Minibinder changes against a PemK/MazF family toxin

The binder covers a patch of strands and loops on a type II toxin-antitoxin system PemK/MazF family toxin from Planctomycetia. The patch mixes aromatic side chains with several arginines and a lysine. All structures and outcomes here are computed by a structural model and remain unverified by experiment.

Target sequence: MKLQRGDVVFLRFPFSDGTGSKVRPAVVVQSDRDNQRLESTIVVSITGNTRLVGKEPGHILVDVNTPEGKAAGLRFTSAVNTHGLFTLHTKLIEEHVGQLSPRLMAAVDATSKSGFVSEKTGK

Starting binder, 63 residues: QNPTEEIIEDFVDVLRTNNLEDEVLKMSLEGFKELFKEFDRYDGNTEDIDDELAFEMVKEMLQ

Co-folded model of the target and the binder:
């Protein structure tokens, strides 16, 4: 199976201080065309901490008790943190666990405030 | 104040959000270790916490 936009993966994130790394969940946001031609991908981190959902616009709930959340393959109800955007080599991906729905991916795109231009919004 | 208690409180919050309270109260220590290790993968920061102590603290907080 090739890497696709919307894939929920576990991948190895290096610590910013260089002392090690940790395997954590994320969702692939890079286009399928770029995933096919590049050795790197762009992901948005996922956290088990849902306290900021509804309080910070950049946190999108993935409720594992819904069919949509079950398709994501996560063990715990989690939040996509759209401020946690990373470009990483695809060899750091250790597991492919599911996919976010088109509706959740649209929500991720809509709340991404990094100045990133969404092709879907027009204007 | 106590970093261990803070982490265990965070885990209990995750258990409540995921409706896992009754499941954990019925677990063996080995089942708990697997769940607590999985919590670490979701930003739990459990590396320095003794698993048996964590299990006892979780059960106390849920009861």
């Amino acid at each position: 199976m090739k890497l696709q936009r919307g894939d929920v993966v576990f991948l190895r994130f290096p610590f910013s201080d260089g002392t090690g790394s940790k395997v954590r969940p994320a969702v692939v946001v890079q286009s399928d065309r770029d995933n096919q031609r590049l050795e790197s991908t762009i992901v948005v981190s996922i956290t088990g901490n849902t306290r900021l959902v509804g309080k910070e616009p950049g946190h999108i709930l993935v409720d594992v008790n819904t069919p949509e959340g079950k398709a994501a393959g996560l063990r715990f109800t989690s939040a996509v943190n759209t401020h946690g955007l990373f470009t990483l080599h695809t060899k750091l991906i250790e597991e492919h666990v599911g996919q976010l729905s088109p509706r959740l991916m649209a929500a991720v795109d809509a709340t991404s405030k990094s100045g990133f231009v969404s092709e879907k919004t027009g204007k | 104040q106590n970093p261990t208690e803070e982490i265990i409180e965070d885990f209990v919050d995750v258990l409540r959000t995921n409706n896992l309270e009754d499941e954990v109260l019925k677990m063996s220590l080995e089942g708990f270790k697997e769940l607590f290790k999985e919590f670490d993968r979701y930003d739990g920061n459990t590396e320095d916490i003794d698993d048996e102590l964590a299990f006892e603290m979780v059960k106390e907080m849920l009861q």

Binder helix 1 lies against target Arg51, Phe76 and Thr77. Helix 3 and the following loop span from target Phe76 to Phe10, Lys22 and Arg24. Every change is in the binder, and each variant is built from and compared with the best design so far, called the parent sequence.

The first variant changes Glu23 to Phe and Glu47 to Arg. Glu23, in helix 2, grazes target Arg75, while loop residue Glu47 forms a salt bridge with target Lys22. Predicted binding is reduced. Phe23 finds no stable partner, and Arg47 reaches target Phe15 and Thr19 instead. Replacing an acid with a base beside the lysine may cost more than these contacts return.

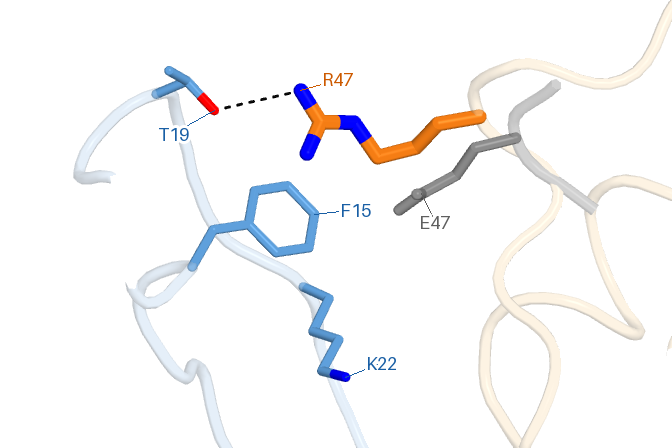
Glu47 to Arg near target Phe15, Thr19 and Lys22, with the old side chain gray, the new one orange and target residues blue. The close-ups each come from a single predicted structure, whose polar contacts are dashed; some don't hold up in repeat predictions, and the text doesn't count them.

Next come Asn19 to Trp, Glu38 to Leu and Asp43 to Glu. Loop residue Asn19 brushes target Asn65, Glu38 in helix 3 rests against target Arg75 and Phe76, and Asp43 in the following loop pairs with target Arg24. The predicted effect is strongly negative. Trp19 and Leu38 keep similar contacts, Glu43 trades the salt bridge for a hydrogen bond to target Thr47, and binder Leu20 leaves target Phe76. The contacts do not single out a cause.

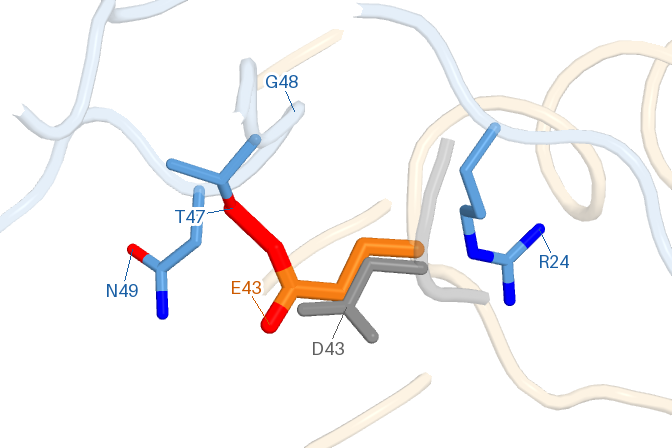
Asp43 to Glu beside target Arg24, Thr47, Gly48 and Asn49.

Another variant combines Asp10 to Gln with Tyr42 to Asp. Asp10, in helix 1, pairs with target Arg51. Tyr42, in helix 3, sits among target Phe10, Pro25, Gly48, Leu74, Arg75 and Phe76, hydrogen bonding to the Gly48 and Arg75 backbones. This is predicted to diminish binding greatly, and the model cannot place the binder reliably. Putting a charge in the tyrosine's largely nonpolar pocket is a plausible cause.

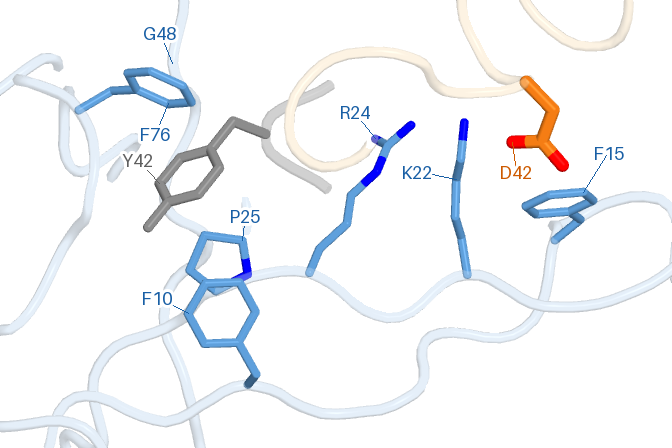
Tyr42 to Asp, overlaid on the parent pose, near target Phe10, Arg24, Pro25, Gly48 and Phe76.

The same positions, with the same contacts, now take Asp10 to Asn and Tyr42 to Gln. Predicted binding is much reduced. Asn10 holds target Arg51 by a neutral hydrogen bond. Gln42 keeps the backbone bonds and adds bonds to target Phe76 and Ser78, but misses target Phe10 and Pro25. Extra hydrogen bonds apparently cannot make up for losing the ring and the charge together.

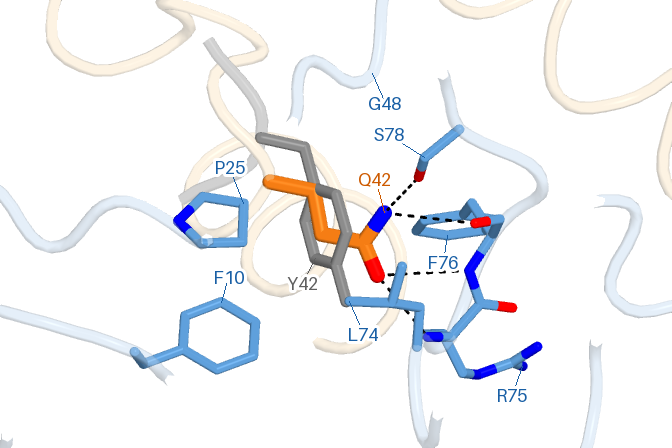
Tyr42 to Gln among target Phe10, Pro25, Gly48, Arg75, Phe76 and Ser78.

Asp10 to Trp, Asp13 to Gln and Arg41 to Tyr follow. Both helix 1 aspartates pair with target Arg51, while Arg41 in helix 3 lies on target Phe10 and pairs with target Glu95. The result is a strongly negative predicted effect. Trp10 moves to target Asn49, Gln13 loses contact, and Tyr41 touches target Phe10 and Val23. The lost charge pairing with target Arg51 and Glu95 probably outweighs the added aromatic surface.

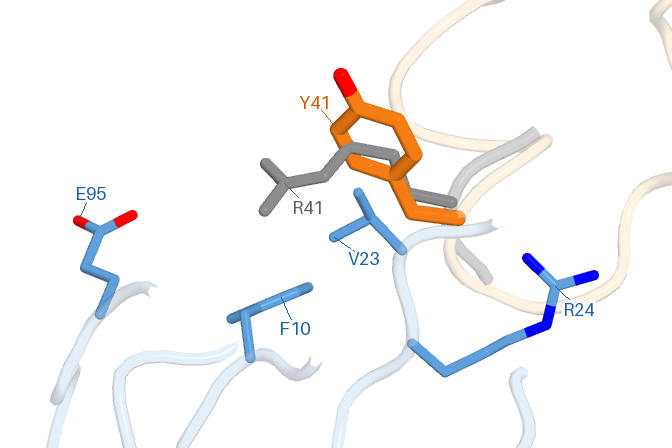
Arg41 to Tyr beside target Phe10, Val23, Arg24 and Glu95.

The next variant carries Asn2 to Ser and Val14 to Phe. Asn2, near the terminus, has no lasting target contact, and Val14 in helix 1 rests on target Phe76. Predicted binding is improved, and both changes enter the parent sequence. Ser2 stays off the interface, while Phe14 reaches target Gly48 as well as Phe76. Binder Glu38 gains a salt bridge with target Arg75 and binder Asn45 a hydrogen bond to target Arg24, though Tyr42 loses some packing. Fuller coverage by the larger ring is the likely benefit, but neither change is tested alone.

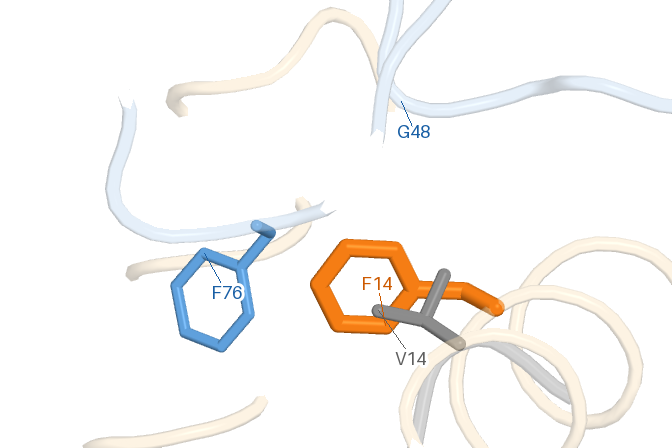
Val14 to Phe beside target Gly48 and Phe76.

Glu38 to Lys, Tyr42 to Phe and Glu47 to Gln come together. The glutamates pair with target Arg75 and Lys22 respectively, and the tyrosine bonds to the target backbone from its pocket. The combination is predicted to diminish binding sharply, leaving no dependable model of the complex. Removing acids and adding a base probably suits this positive surface poorly, and the missing hydroxyl may also matter.

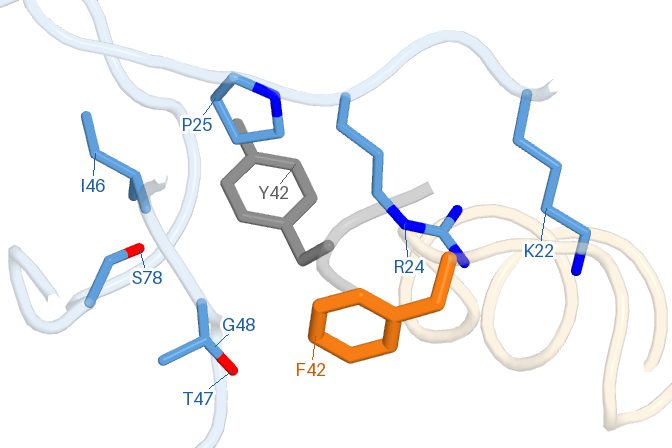
Tyr42 to Phe, overlaid on the parent pose, near target Arg24, Pro25, Thr47, Gly48 and Ser78.

Then come Ile7 to Thr, Asp43 to Gly and Glu47 to Asp. Ile7, in helix 1, has no regular target partner. Asp43 pairs with target Arg24 and hydrogen bonds to target Thr47, and Glu47 pairs with target Lys22. The predicted effect is positive, so all three join the parent sequence. Thr7 stays clear of the target, Asp47 keeps the salt bridge, and Gly43 only skims target Arg24. That arginine gains a hydrogen bond to the backbone of binder Gly44 and loses the one to binder Asn45. Glycine may let the loop settle more comfortably, though credit cannot be divided. The salt bridge at position 43 appears dispensable.

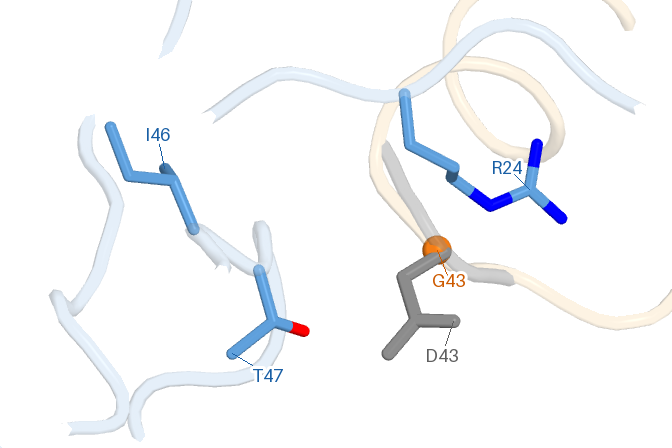
Asp43 to Gly beside target Arg24, Ile46 and Thr47.

Phe14 to His and Tyr42 to Phe alter two rings that touch target Phe76. Predicted binding is greatly reduced. His14 retains that contact and Phe42 fills the pocket, but the hydrogen bond to the target Arg75 backbone disappears, as does the bond from binder Gly44 to target Arg24. The lost hydroxyl and the more polar ring at 14 may both contribute.

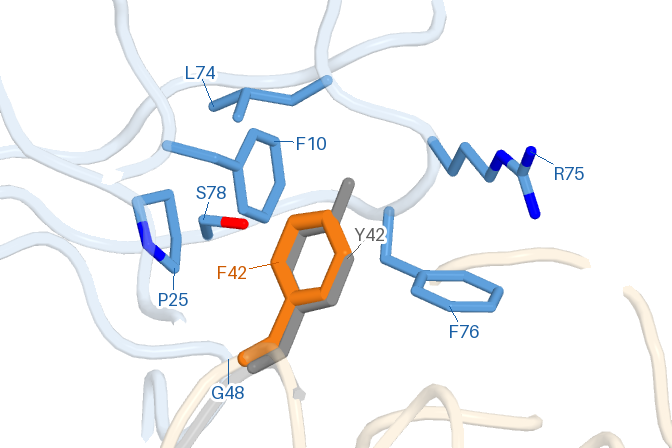
Tyr42 to Phe among target Phe10, Pro25, Gly48, Leu74, Arg75 and Phe76.

The following variant makes Glu9 to Leu, Leu20 to Pro and Arg41 to Lys. Glu9 in helix 1 grazes target Arg51, Leu20 in helix 2 leans on target Phe76, and Arg41 spans target Phe10 and Glu95. Here the predicted effect is strongly negative, and the binder's placement is uncertain. Proline could distort helix 2, and lysine lacks arginine's flat group for lying against a ring.

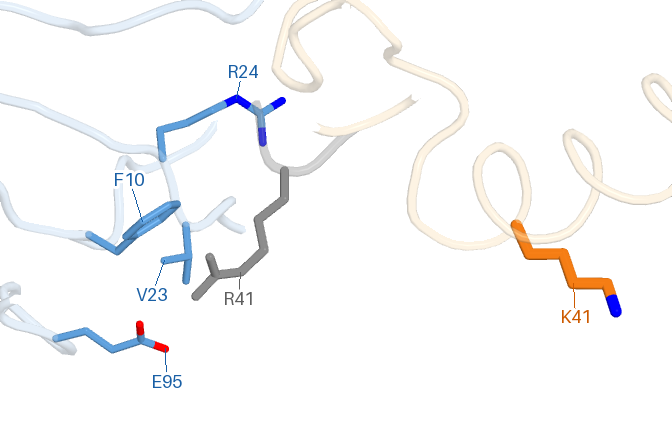
Arg41 to Lys, overlaid on the parent pose, near target Phe10, Val23, Arg24 and Glu95.

Phe14 to Met, Leu20 to Ala and Tyr42 to Phe each replace a neighbor of target Phe76. Together they are predicted to diminish binding substantially. Met14 keeps contact, Ala20 falls short, and Phe42 again lacks the bond to the target Arg75 backbone. Binder Glu38 also loses its salt bridge. Thinner packing and weaker polar anchoring probably add up.

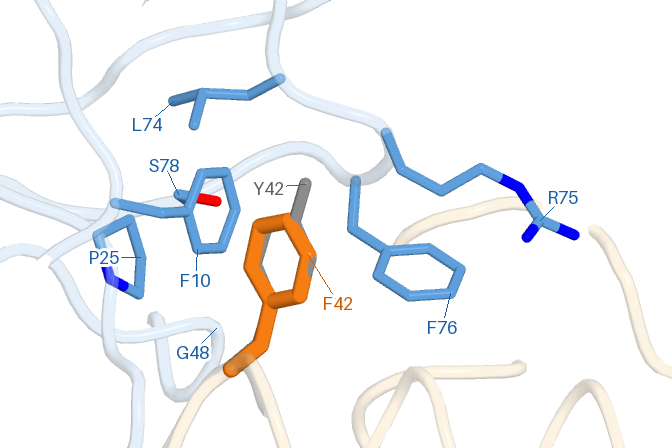
Tyr42 to Phe beside target Phe10, Gly48, Arg75, Phe76 and Ser78.

With Phe14 to Thr and Glu38 to Leu, both old residues touch target Phe76, and the glutamate also pairs with target Arg75. Predicted binding is far weaker. Both replacements still meet target Phe76, but threonine offers less nonpolar surface, and leucine touches the arginine without balancing its charge. Either could explain the drop.

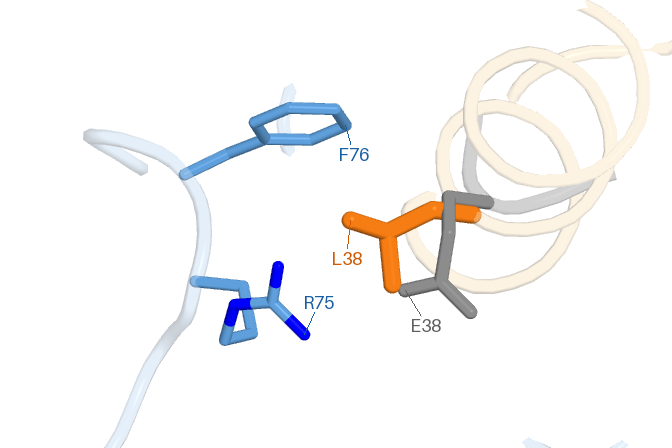
Glu38 to Leu beside target Arg75 and Phe76.

Asp13 to Glu and Phe14 to Asp replace neighbors that contact target Arg51 and Phe76 respectively. A large negative effect is predicted. Glu13 loses the salt bridge despite keeping its charge, and Asp14 leaves target Phe76, only brushing target Gly48. Binder Glu38 and Gly44 also lose polar bonds. Acidic groups seem useful only when positioned to meet a partner.

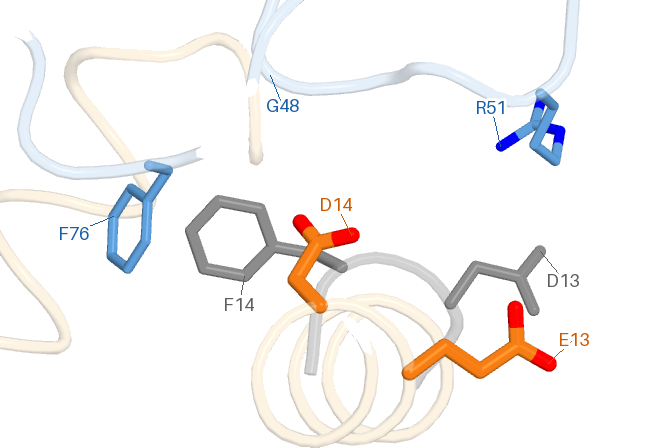
Phe14 to Asp and Asp13 to Glu near target Gly48, Arg51 and Phe76.

Another set is Thr17 to Leu, Asp40 to Arg and Gly43 to Trp. Thr17 in helix 1 touches target Thr77, Asp40 in helix 3 binds target Lys22 and Arg24, and Gly43 skims that arginine. Predicted binding is sharply reduced, with no trustworthy arrangement of the chains. Arg40 would face like charges, and tryptophan may crowd the loop.

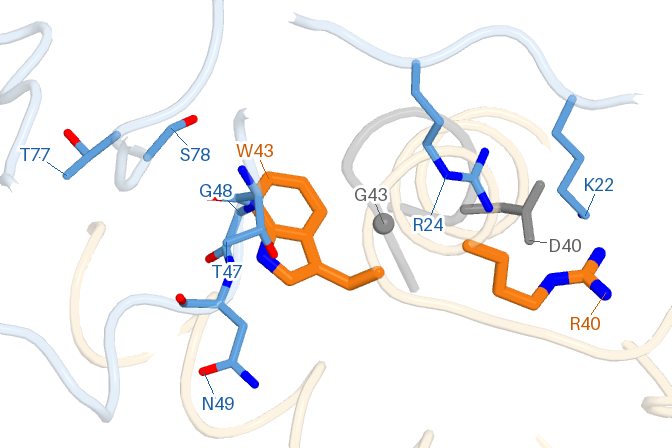
Gly43 to Trp and Asp40 to Arg, overlaid on the parent pose, near target Lys22, Arg24, Thr47 and Gly48.

Tyr42 to His, Gly44 to Leu and Asp47 to Leu affect the pocket residue, the backbone bond to target Arg24 and the salt bridge with target Lys22, respectively. These are predicted to diminish binding greatly, and the model settles on no reliable complex. Histidine may underfill the pocket, while the leucines remove loop flexibility and a complementary charge.

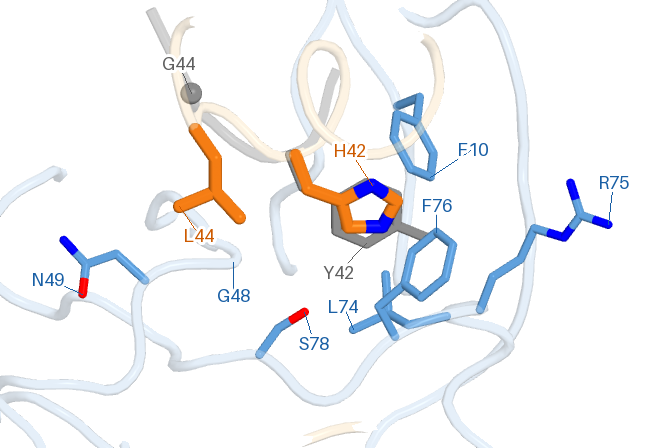
Tyr42 to His and Gly44 to Leu near target Phe10, Gly48, Asn49, Arg75 and Phe76.

Glu38 to Asp and Tyr42 to Gln replace the partner of target Arg75 and the ring between target Phe10, Leu74 and Phe76. The predicted effect is again strongly negative, and the docking is too uncertain to assign contacts. Losing the ring is a likely cause, and the shorter acid may also miss the arginine.

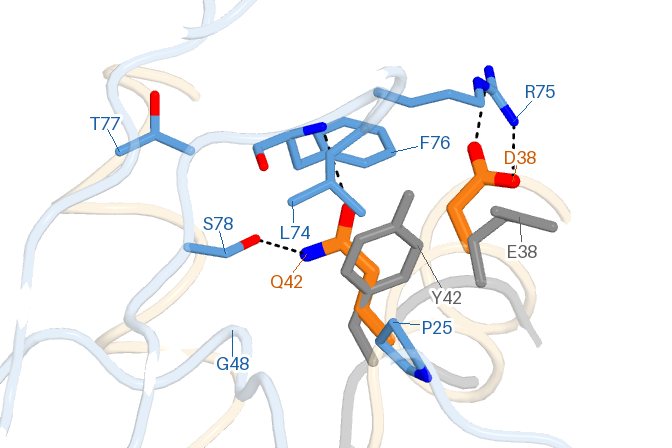
Tyr42 to Gln and Glu38 to Asp near target Pro25, Gly48, Leu74, Arg75 and Phe76.

The best design carries Asn2 to Ser, Ile7 to Thr, Val14 to Phe, Asp43 to Gly and Glu47 to Asp. Its predicted binding is much improved over the start, and its interface is modelled with confidence.

Final binder: QSPTEETIEDFVDFLRTNNLEDEVLKMSLEGFKELFKEFDRYGGNTDDIDDELAFEMVKEMLQ

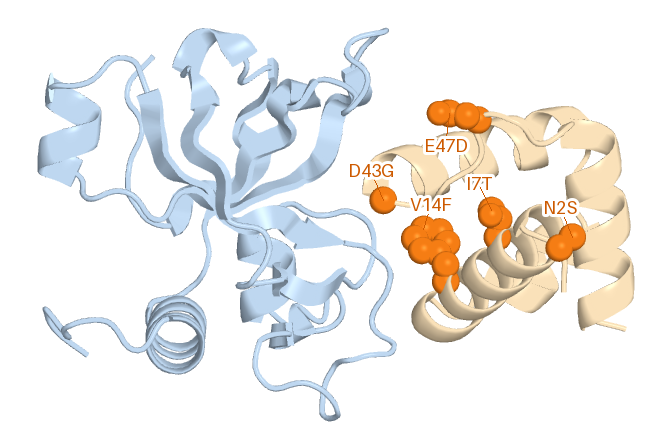
The final complex, with the target pale blue, the binder pale orange and side chains that differ from the start as orange spheres.

Because changes always come in groups, the preferences at individual positions are inferences. The predictions favor a binder that surrounds target Phe76 with Phe14, Leu20 and Leu35, while binder Thr17 and Asn18 hold target Thr77. They favor tyrosine at binder position 42, whose ring meets target Phe10, Leu74 and Phe76 and whose hydroxyl probably anchors to the target Arg75 backbone. Every variant replacing it fares much worse.

Around this core, the predictions favor matched charges: binder Asp10 and Asp13 for target Arg51, Glu38 for target Arg75, Asp40 and Asp47 for target Lys22, and Arg41 for target Glu95. Glycines at binder positions 43 and 44 suit a loop whose backbone meets target Arg24. They disfavor small or polar replacements for Phe14, bulk in that loop, and neutral or basic residues in place of the acids facing target Lys22, Arg51 and Arg75.